# Minibinder design against a bacterial response regulator

The target was a bacterial response regulator.

Target sequence: MERKPRVLIVDDEQDFANTLAERLTLRNFDTEVKRDGKGALVAVEQNPPDVVVLDIKMPGIGGFEVLKRIKSEHPRLPVILLTGHGCTNNGIKGMELGAFDYLIKPVEIKELMTKIKAAIESSRFSPKEQGKS

Starting binder sequence: HHLSPGERRRRQAELEREKKEFLAAIRRIFAGDYSDEVLEKLRELEEFVKRAPELKSLAYYIEDVGDFAEDNKEKEPDLYELVQAYLRQ

A model of the two together, with the target as the first chain:
């Protein structure tokens, strides 16, 4: 029996994050929600997910700092950024910092699922996979 | 900047009314004879609807039941037909 992909959602907007998590759960993802960057970093360290969906604009340590720390400590863990309406520059900066991709809110669930699946598939394939055995 | 008590009460009442309507529809759909996997997902959806924090969440869950029915169309054609009839209403 194949385990569900694990998605960590990091967003300080609790109603949005919880609803998004439940929508992904209905679609056979195993979801966890954290409301701030410190909680996200602890969660990644304790039980790394298959993908992180990370809001850029949060109080405290912001999404860019969280992204940098995740990519430094877990370079194969893909991060998809969520950015605010009209904030394309934040998505571009996130890609420069190593994000797998970004989405502009409001989030379209099918588009997010497509990016999550691509991110997880990308993390499973090593450039040197064919040298195994 | 805060909602008045009256405004908060009106929003909550509308939310609860819309929840009741959607839950009634889900429960009629649940009356069908489906696989255990499908019934478990419908039960999960029912719980999410009960806990919905706002009308926007309900709109998403209505979309989600449509997607679920489409994904299961071949295995559960009766579910698909019932959900499509509900969505078309």
């Amino acid at each position: 029996m194949e385990r569900k992909p694990r998605v960590l959602i990091v967003d300080d907007e609790q109603d949005f994050a919880n609803t998004l998590a439940e929508r992904l759960t209905l679609r056979n993802f195993d979801t966890e929600v954290k409301r701030d960057g410190k909680g996200a970093l602890v969660a990644v360290e304790q039980n790394p997910p298959d993908v992180v969906v990370l809001d850029i604009k949060m109080p405290g340590i912001g999404g860019f700092e969280v992204l940098k720390r995740i990519k430094s400590e877990h370079p194969r863990l893909p991060v998809i950024l969520l950015t605010g309406h009209g904030c394309t520059n934040n998505g571009i900066k996130g890609m420069e910092l190593g994000a797998f991709d970004y989405l502009i809110k409001p989030v379209e669930i099918k588009e997010l699922m497509t990016k999550i699946k691509a991110a997880i598939e990308s993390s499973r394939f090593s450039p040197k996979e064919q040298g195994k055995s | 900047h805060h909602l008045s008590p009256g405004e908060r009460r009106r929003r909550q009442a509308e939310l609860e009314r819309e929840k009741k309507e959607f839950l009634a529809a889900i429960r009629r759909i649940f009356a069908g004879d489906y696989s255990d996997e499908v019934l478990e997902k419908l039960r999960e959806l029912e719980e999410f609807v009960k806990r919905a924090p706002e009308l926007k969440s309900l709109a998403y869950y209505i979309e989600d039941v449509g997607d679920f029915a489409e994904d299961n169309k071949e295995k559960e054609p009766d579910l698909y037909e019932l959900v499509q009839a509900y969505l078309r209403q």

The structures and binding effects described here were computed rather than measured, and are at best plausible estimates.

## The binder's helices 2 and 3

The first design made the mutation Y60->V in binder helix 3, where the tyrosine lay against the target's R23. It was computed to be strongly unfavorable, and the starting binder remained the template, the best design so far. Valine still touched R23, but probably covered less of the long arginine side chain than a flat ring did. Its branched shape also tends to suit helices poorly.

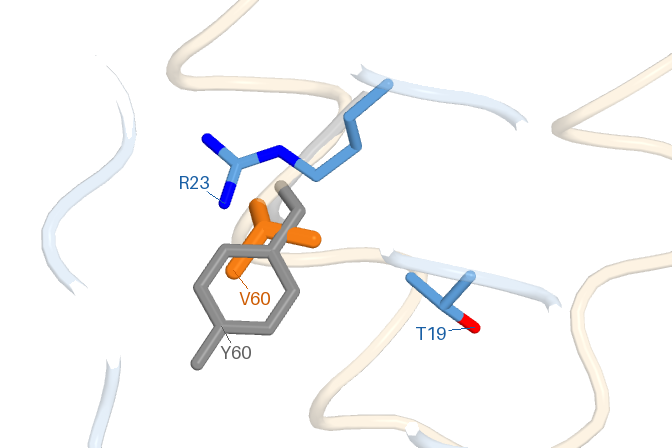
Y60->V beside the target's T19 and R23, with the old side chain in gray, the new one in orange and target residues in blue. Throughout, dashed lines are the polar contacts of just the one model drawn; a bond that most other predictions lack is treated as absent in the text.

In binder helix 2, E44 only grazed the target's T25 and L26. The mutation E44->L was predicted to boost binding, and this design became the template. Leucine made similarly light contact, while the binder's K41 settled against L26 and lost a hydrogen bond to the T25 backbone. A nonpolar side chain probably suited the edge of this hydrophobic patch better than a charged one.

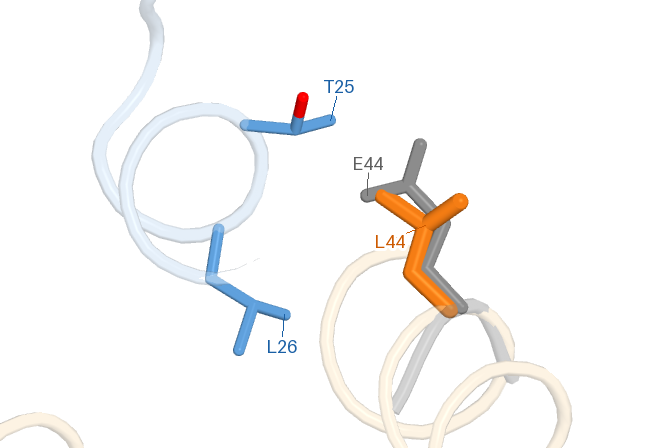
E44->L with the target's T25 and L26.

## Helix 3 and the loop before it

The binder's D64 rested against the target's R23, L26 and R27 and formed salt bridges with both arginines. Replacing it through D64->Q was predicted to diminish binding sharply. The complex could no longer be modelled with confidence, so no new contacts could be assigned. Glutamine can donate and accept hydrogen bonds, but it probably could not replace a negative charge between two positive side chains.

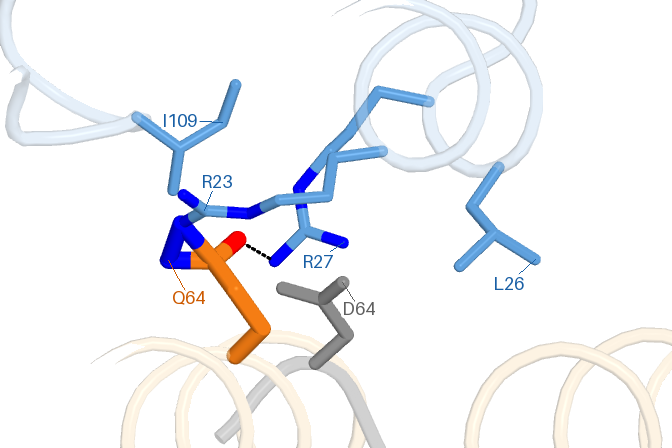
D64->Q with the target's R23, L26, R27 and I109.

D64->H exchanged the same arginine-bridging aspartate for a ring. This design underperformed badly in silico, and its placement on the target was also uncertain. Histidine is bulkier and normally neutral or positive, which again pointed to the lost acid as the likely cause.

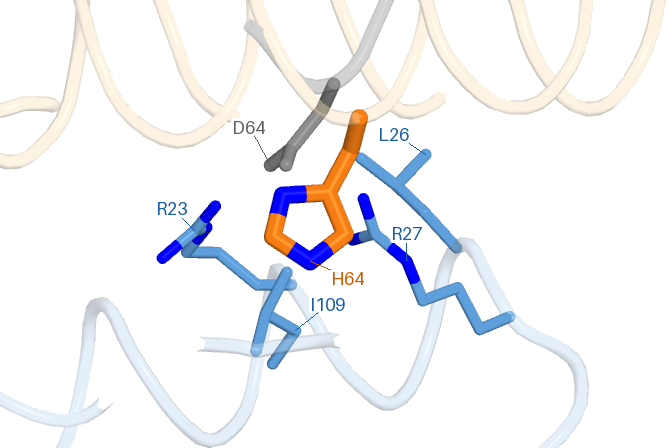
D64->H laid onto the earlier design's pose, with the target's R23, L26, R27 and I109.

In the binder's loop, E54 sat near the like charge of the target's D15. Shortening it with E54->D left predicted binding about the same, and the template was kept. The aspartate was still close to D15, so any repulsion presumably persisted.

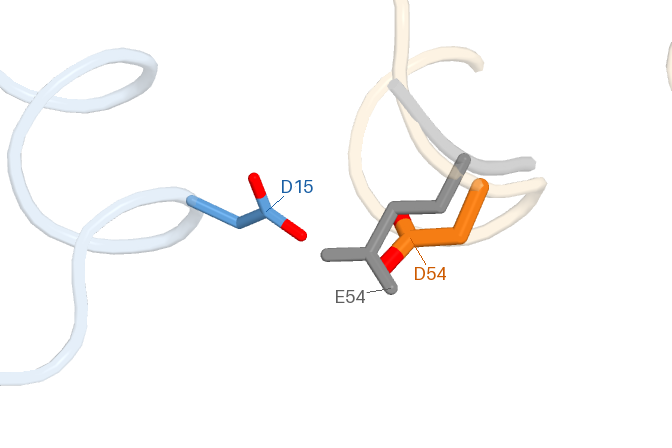
E54->D with the target's D15.

## Helix 2 and the edges of the interface

The next design carried L39->Y, at a position in binder helix 2 with no consistent target contact. The mutation was computed to be highly unfavorable, and no reliable binding arrangement emerged. Interface contacts did not explain this, though the larger, more polar side chain may have disturbed the binder's own fold.

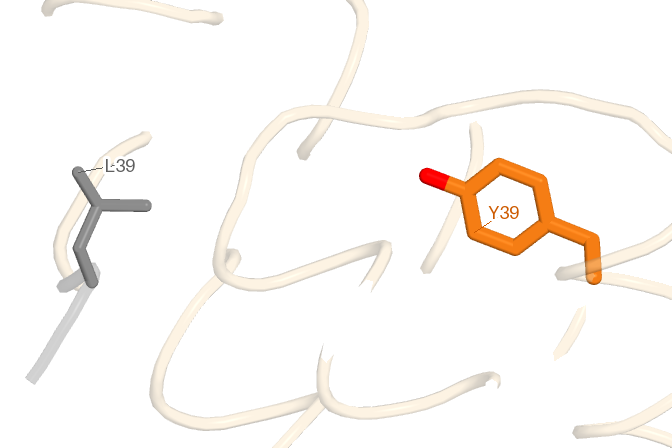
L39->Y laid onto the earlier design's pose, with no target residue close enough to be drawn.

K41->F replaced a binder lysine that touched the target's L26, hydrogen-bonded to N28 and sat near the positive charge of K4. The design outperformed the template in silico and took its place, carrying both L44 and F41 forward. Phenylalanine kept the L26 contact and gave up the hydrogen bond. Elsewhere, the binder's L44 closed onto the target's T25, while its S57 and Y61 lost their contacts with the target's T19. Removing the repulsion from K4 and covering L26 with a nonpolar ring probably outweighed those losses.

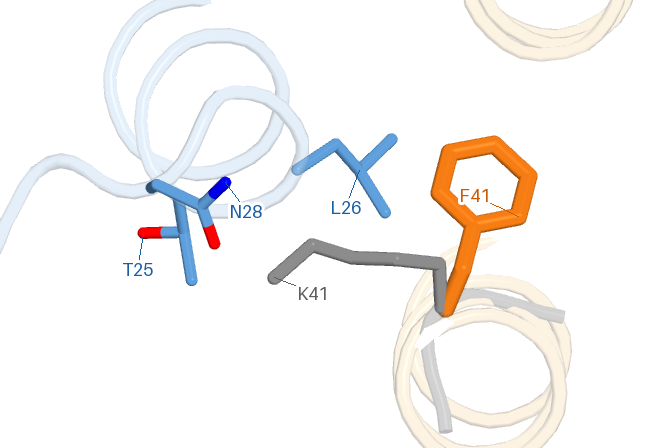
K41->F with the target's T25, L26 and N28.

E21, in binder helix 1, had no lasting contact with the target. E21->P was computed to be roughly neutral and was not kept. The proline also stayed clear of the target, although the binder's S57 and Y61 regained the target's T19 and its L44 lost hold of T25. Proline often disrupts helices, but any distortion here seemed to matter little to the interface.

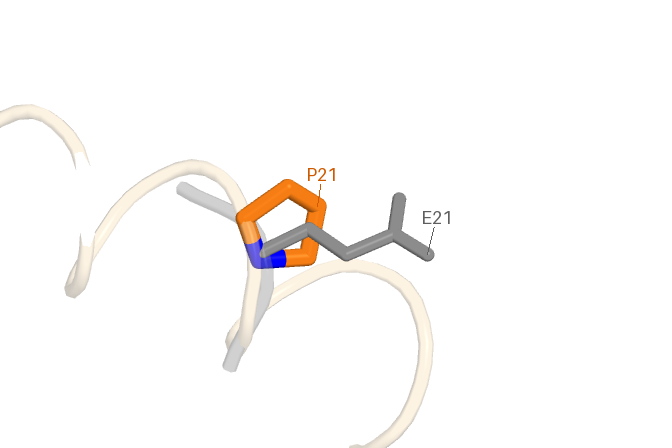
E21->P, with no target residue close enough to be drawn.

Another design tested K56->L in binder helix 3, where the lysine likewise made no regular target contact. Predicted binding hardly moved, and the template stayed unchanged. Leucine found no partner on the target either, which probably explained the indifference, though the neighboring S57 recovered its hydrogen bond to the target's T19.

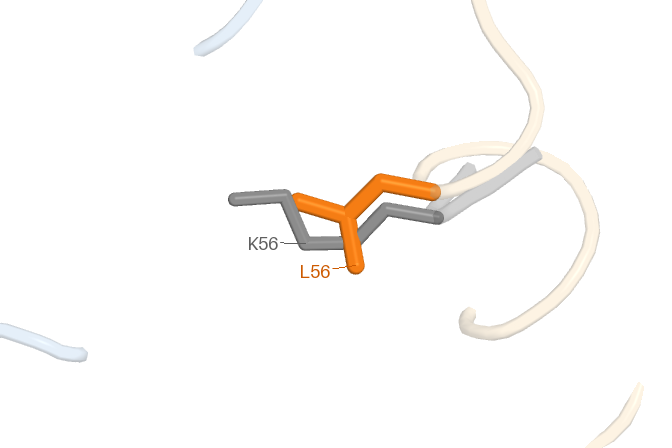
K56->L, with no target residue close enough to be drawn.

The mutation L44->F enlarged the binder side chain that now leaned on the target's T25. It performed on a par with the template in silico, so leucine was retained. The ring touched the same threonine, and the binder's E40 gained a salt bridge with the target's K4. This position appeared to accept either hydrophobic side chain, with no clear return on extra bulk.

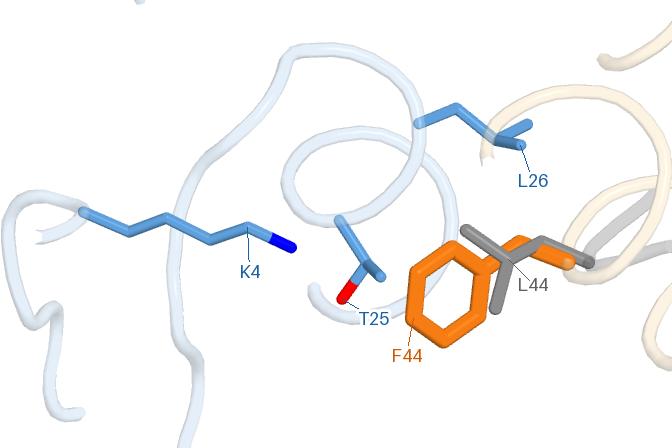
L44->F with the target's K4, T25 and L26.

## Around the target's E22 and R23

The binder's E63 formed a salt bridge with the target's R23 but also lay near the negative E108. Reversing its charge with E63->R had no clear effect on predicted binding, and the mutation was not carried forward. The arginine paired with E108 and now faced a like charge in R23, while the binder's S57 again hydrogen-bonded to the target's T19. With opposite charges flanking the position, the exchanged attraction and repulsion probably cancelled out.

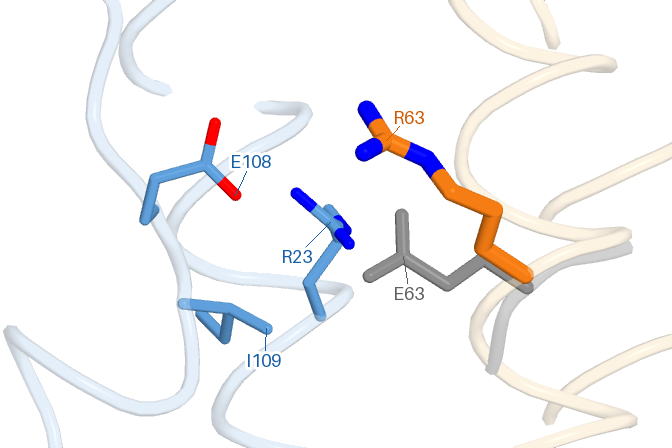
E63->R with the target's R23, E108 and I109.

F48->L altered a residue in binder helix 2 whose ring spanned the target's E22, T25 and L26. A large drop in binding was predicted. Leucine reached E22 and L26 but missed T25. The binder's Y61 also lost its hydrogen bond to E22, although it gained contact with R23 and the binder's S57 bonded to T19. The smaller side chain probably left this central surface poorly covered.

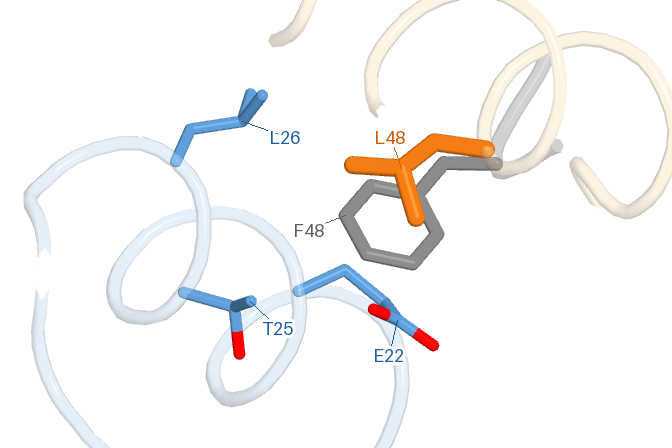
F48->L with the target's E22, T25 and L26.

F41->M and Y60->Q were then made together. In the template, the binder's F41 touched the target's L26, and Y60 lay across T19 and R23. The pair underperformed the template by a wide margin in silico. Methionine preserved the L26 contact, glutamine reached only R23, and the binder's L44 slipped off T25. Neither mutation was tested alone, so the loss could not be assigned, though it fitted the earlier suggestion that position 60 benefits from a ring.

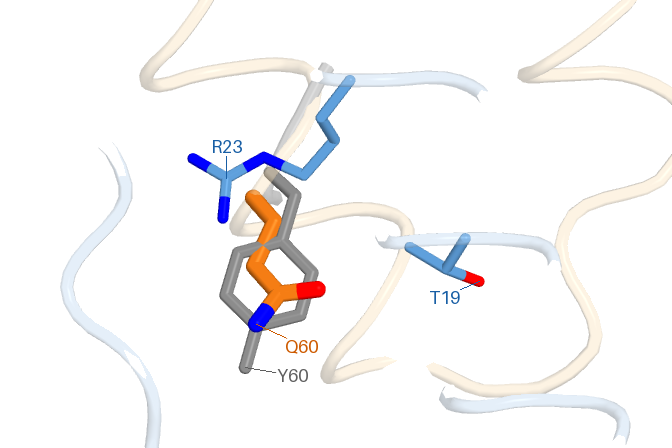
Y60->Q with the target's T19 and R23.

## The loop and the center of the interface

Another double mutant combined E54->T with K56->L, at two binder positions that had no persistent target contact in the template. The combination was computed to be favorable and became the new template. T54 brushed the target's D15, L56 remained out of contact, and the binder's S57 and Y61 both re-engaged the target's T19.

Because K56->L alone had made little difference on the same template, the gain probably came from T54 or from the pairing. Threonine removed a negative charge near D15, which E54->D had not done. The restored T19 contacts were unlikely to be the whole explanation, since they had also appeared with E21->P.

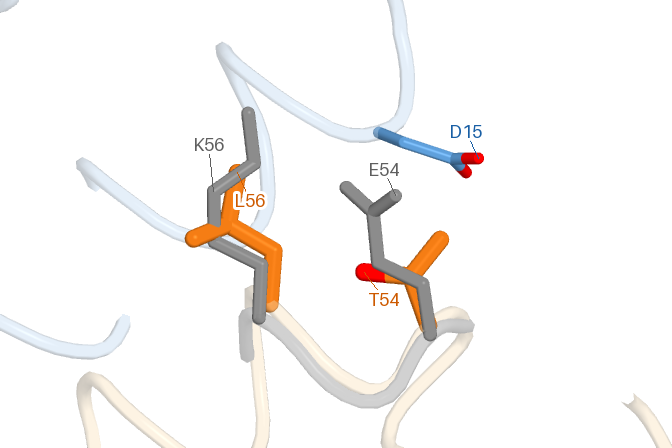
E54->T and K56->L with the target's D15.

The binder's Y61 lay against the target's T19 and R23 and hydrogen-bonded to E22. Y61->N was predicted to diminish binding and was dropped. Asparagine lost these interactions and made only glancing contact with the target's L26. It was probably too short to stand in for either the ring or its hydroxyl.

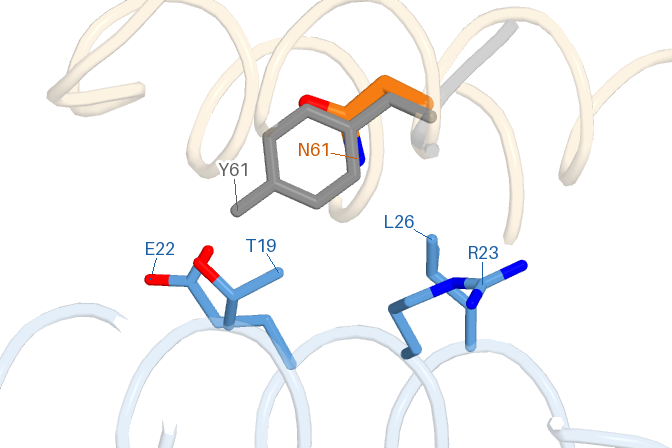
Y61->N with the target's T19, E22, R23 and L26.

F48->Y added a hydroxyl to the binder ring covering the target's E22, T25 and L26. This design roughly matched the template in silico, and phenylalanine was kept. Tyrosine held the same contacts, though the binder's L44 lost its grip on T25. Together with the leucine result, this suggested that the broad aromatic face mattered and the hydroxyl added little.

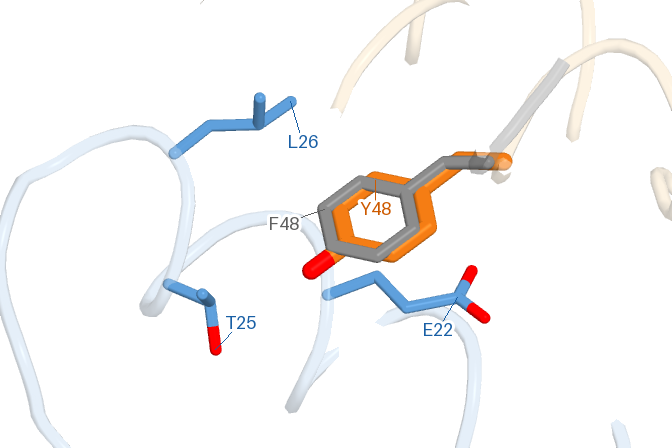
F48->Y with the target's E22, T25 and L26.

With D64->Y, a large aromatic side chain replaced the binder aspartate that touched the target's L26 and bridged R23 and R27. The mutation was computed to be severely unfavorable, and the binder's position on the target could not be predicted reliably. Like glutamine and histidine, tyrosine lacked the negative charge and needed more room, and either property may have contributed.

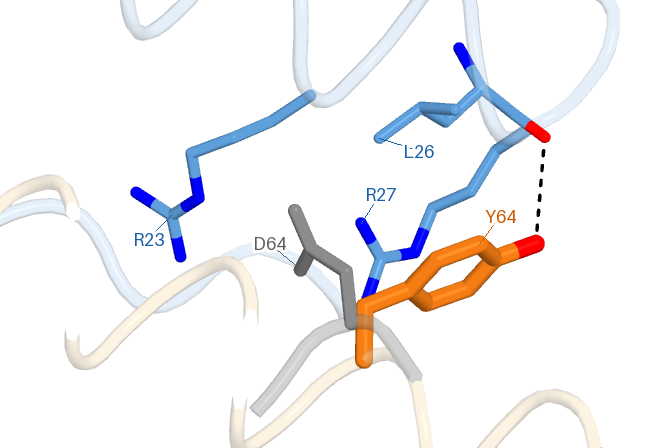
D64->Y with the target's R23, L26 and R27.

## The resulting interface

The best design carried K41->F, E44->L, E54->T and K56->L. It far outperformed the starting binder in silico, and its interface was modelled with confidence.

Final binder sequence: HHLSPGERRRRQAELEREKKEFLAAIRRIFAGDYSDEVLEFLRLLEEFVKRAPTLLSLAYYIEDVGDFAEDNKEKEPDLYELVQAYLRQ

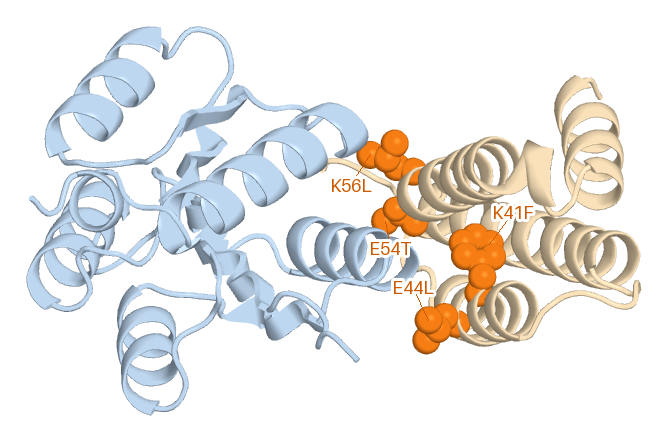
The whole final complex, with the target in pale blue, the binder in pale orange and the side chains that differ from the start as orange spheres.

Over the target's T25 and L26, the predictions favored a hydrophobic face on binder helix 2, made of F41, L44, L45 and F48. Nonpolar residues did better than the original charges at 41 and 44. Position 48 accepted phenylalanine or tyrosine but not leucine.

Against the target's R23 and R27, they favored aspartate at binder position 64, where every replacement tried did far worse. The charge at 63 could be reversed with little predicted effect. The binder's D67 paired with the target's R27 and K110, and its R51 with E22, though neither was mutated.

Along the target's T19, E22 and R23, the predictions favored tyrosines at binder positions 60 and 61, with S57 hydrogen-bonding to T19. In the loop, P53 rested on the target's D15, and an uncharged residue at 54 appeared preferable, although it was only tested alongside K56->L.

The predictions argued against losing the acid at binder position 64, shrinking the rings at 48, 60 or 61, and placing tyrosine at 39, even though that position made no regular contact with the target.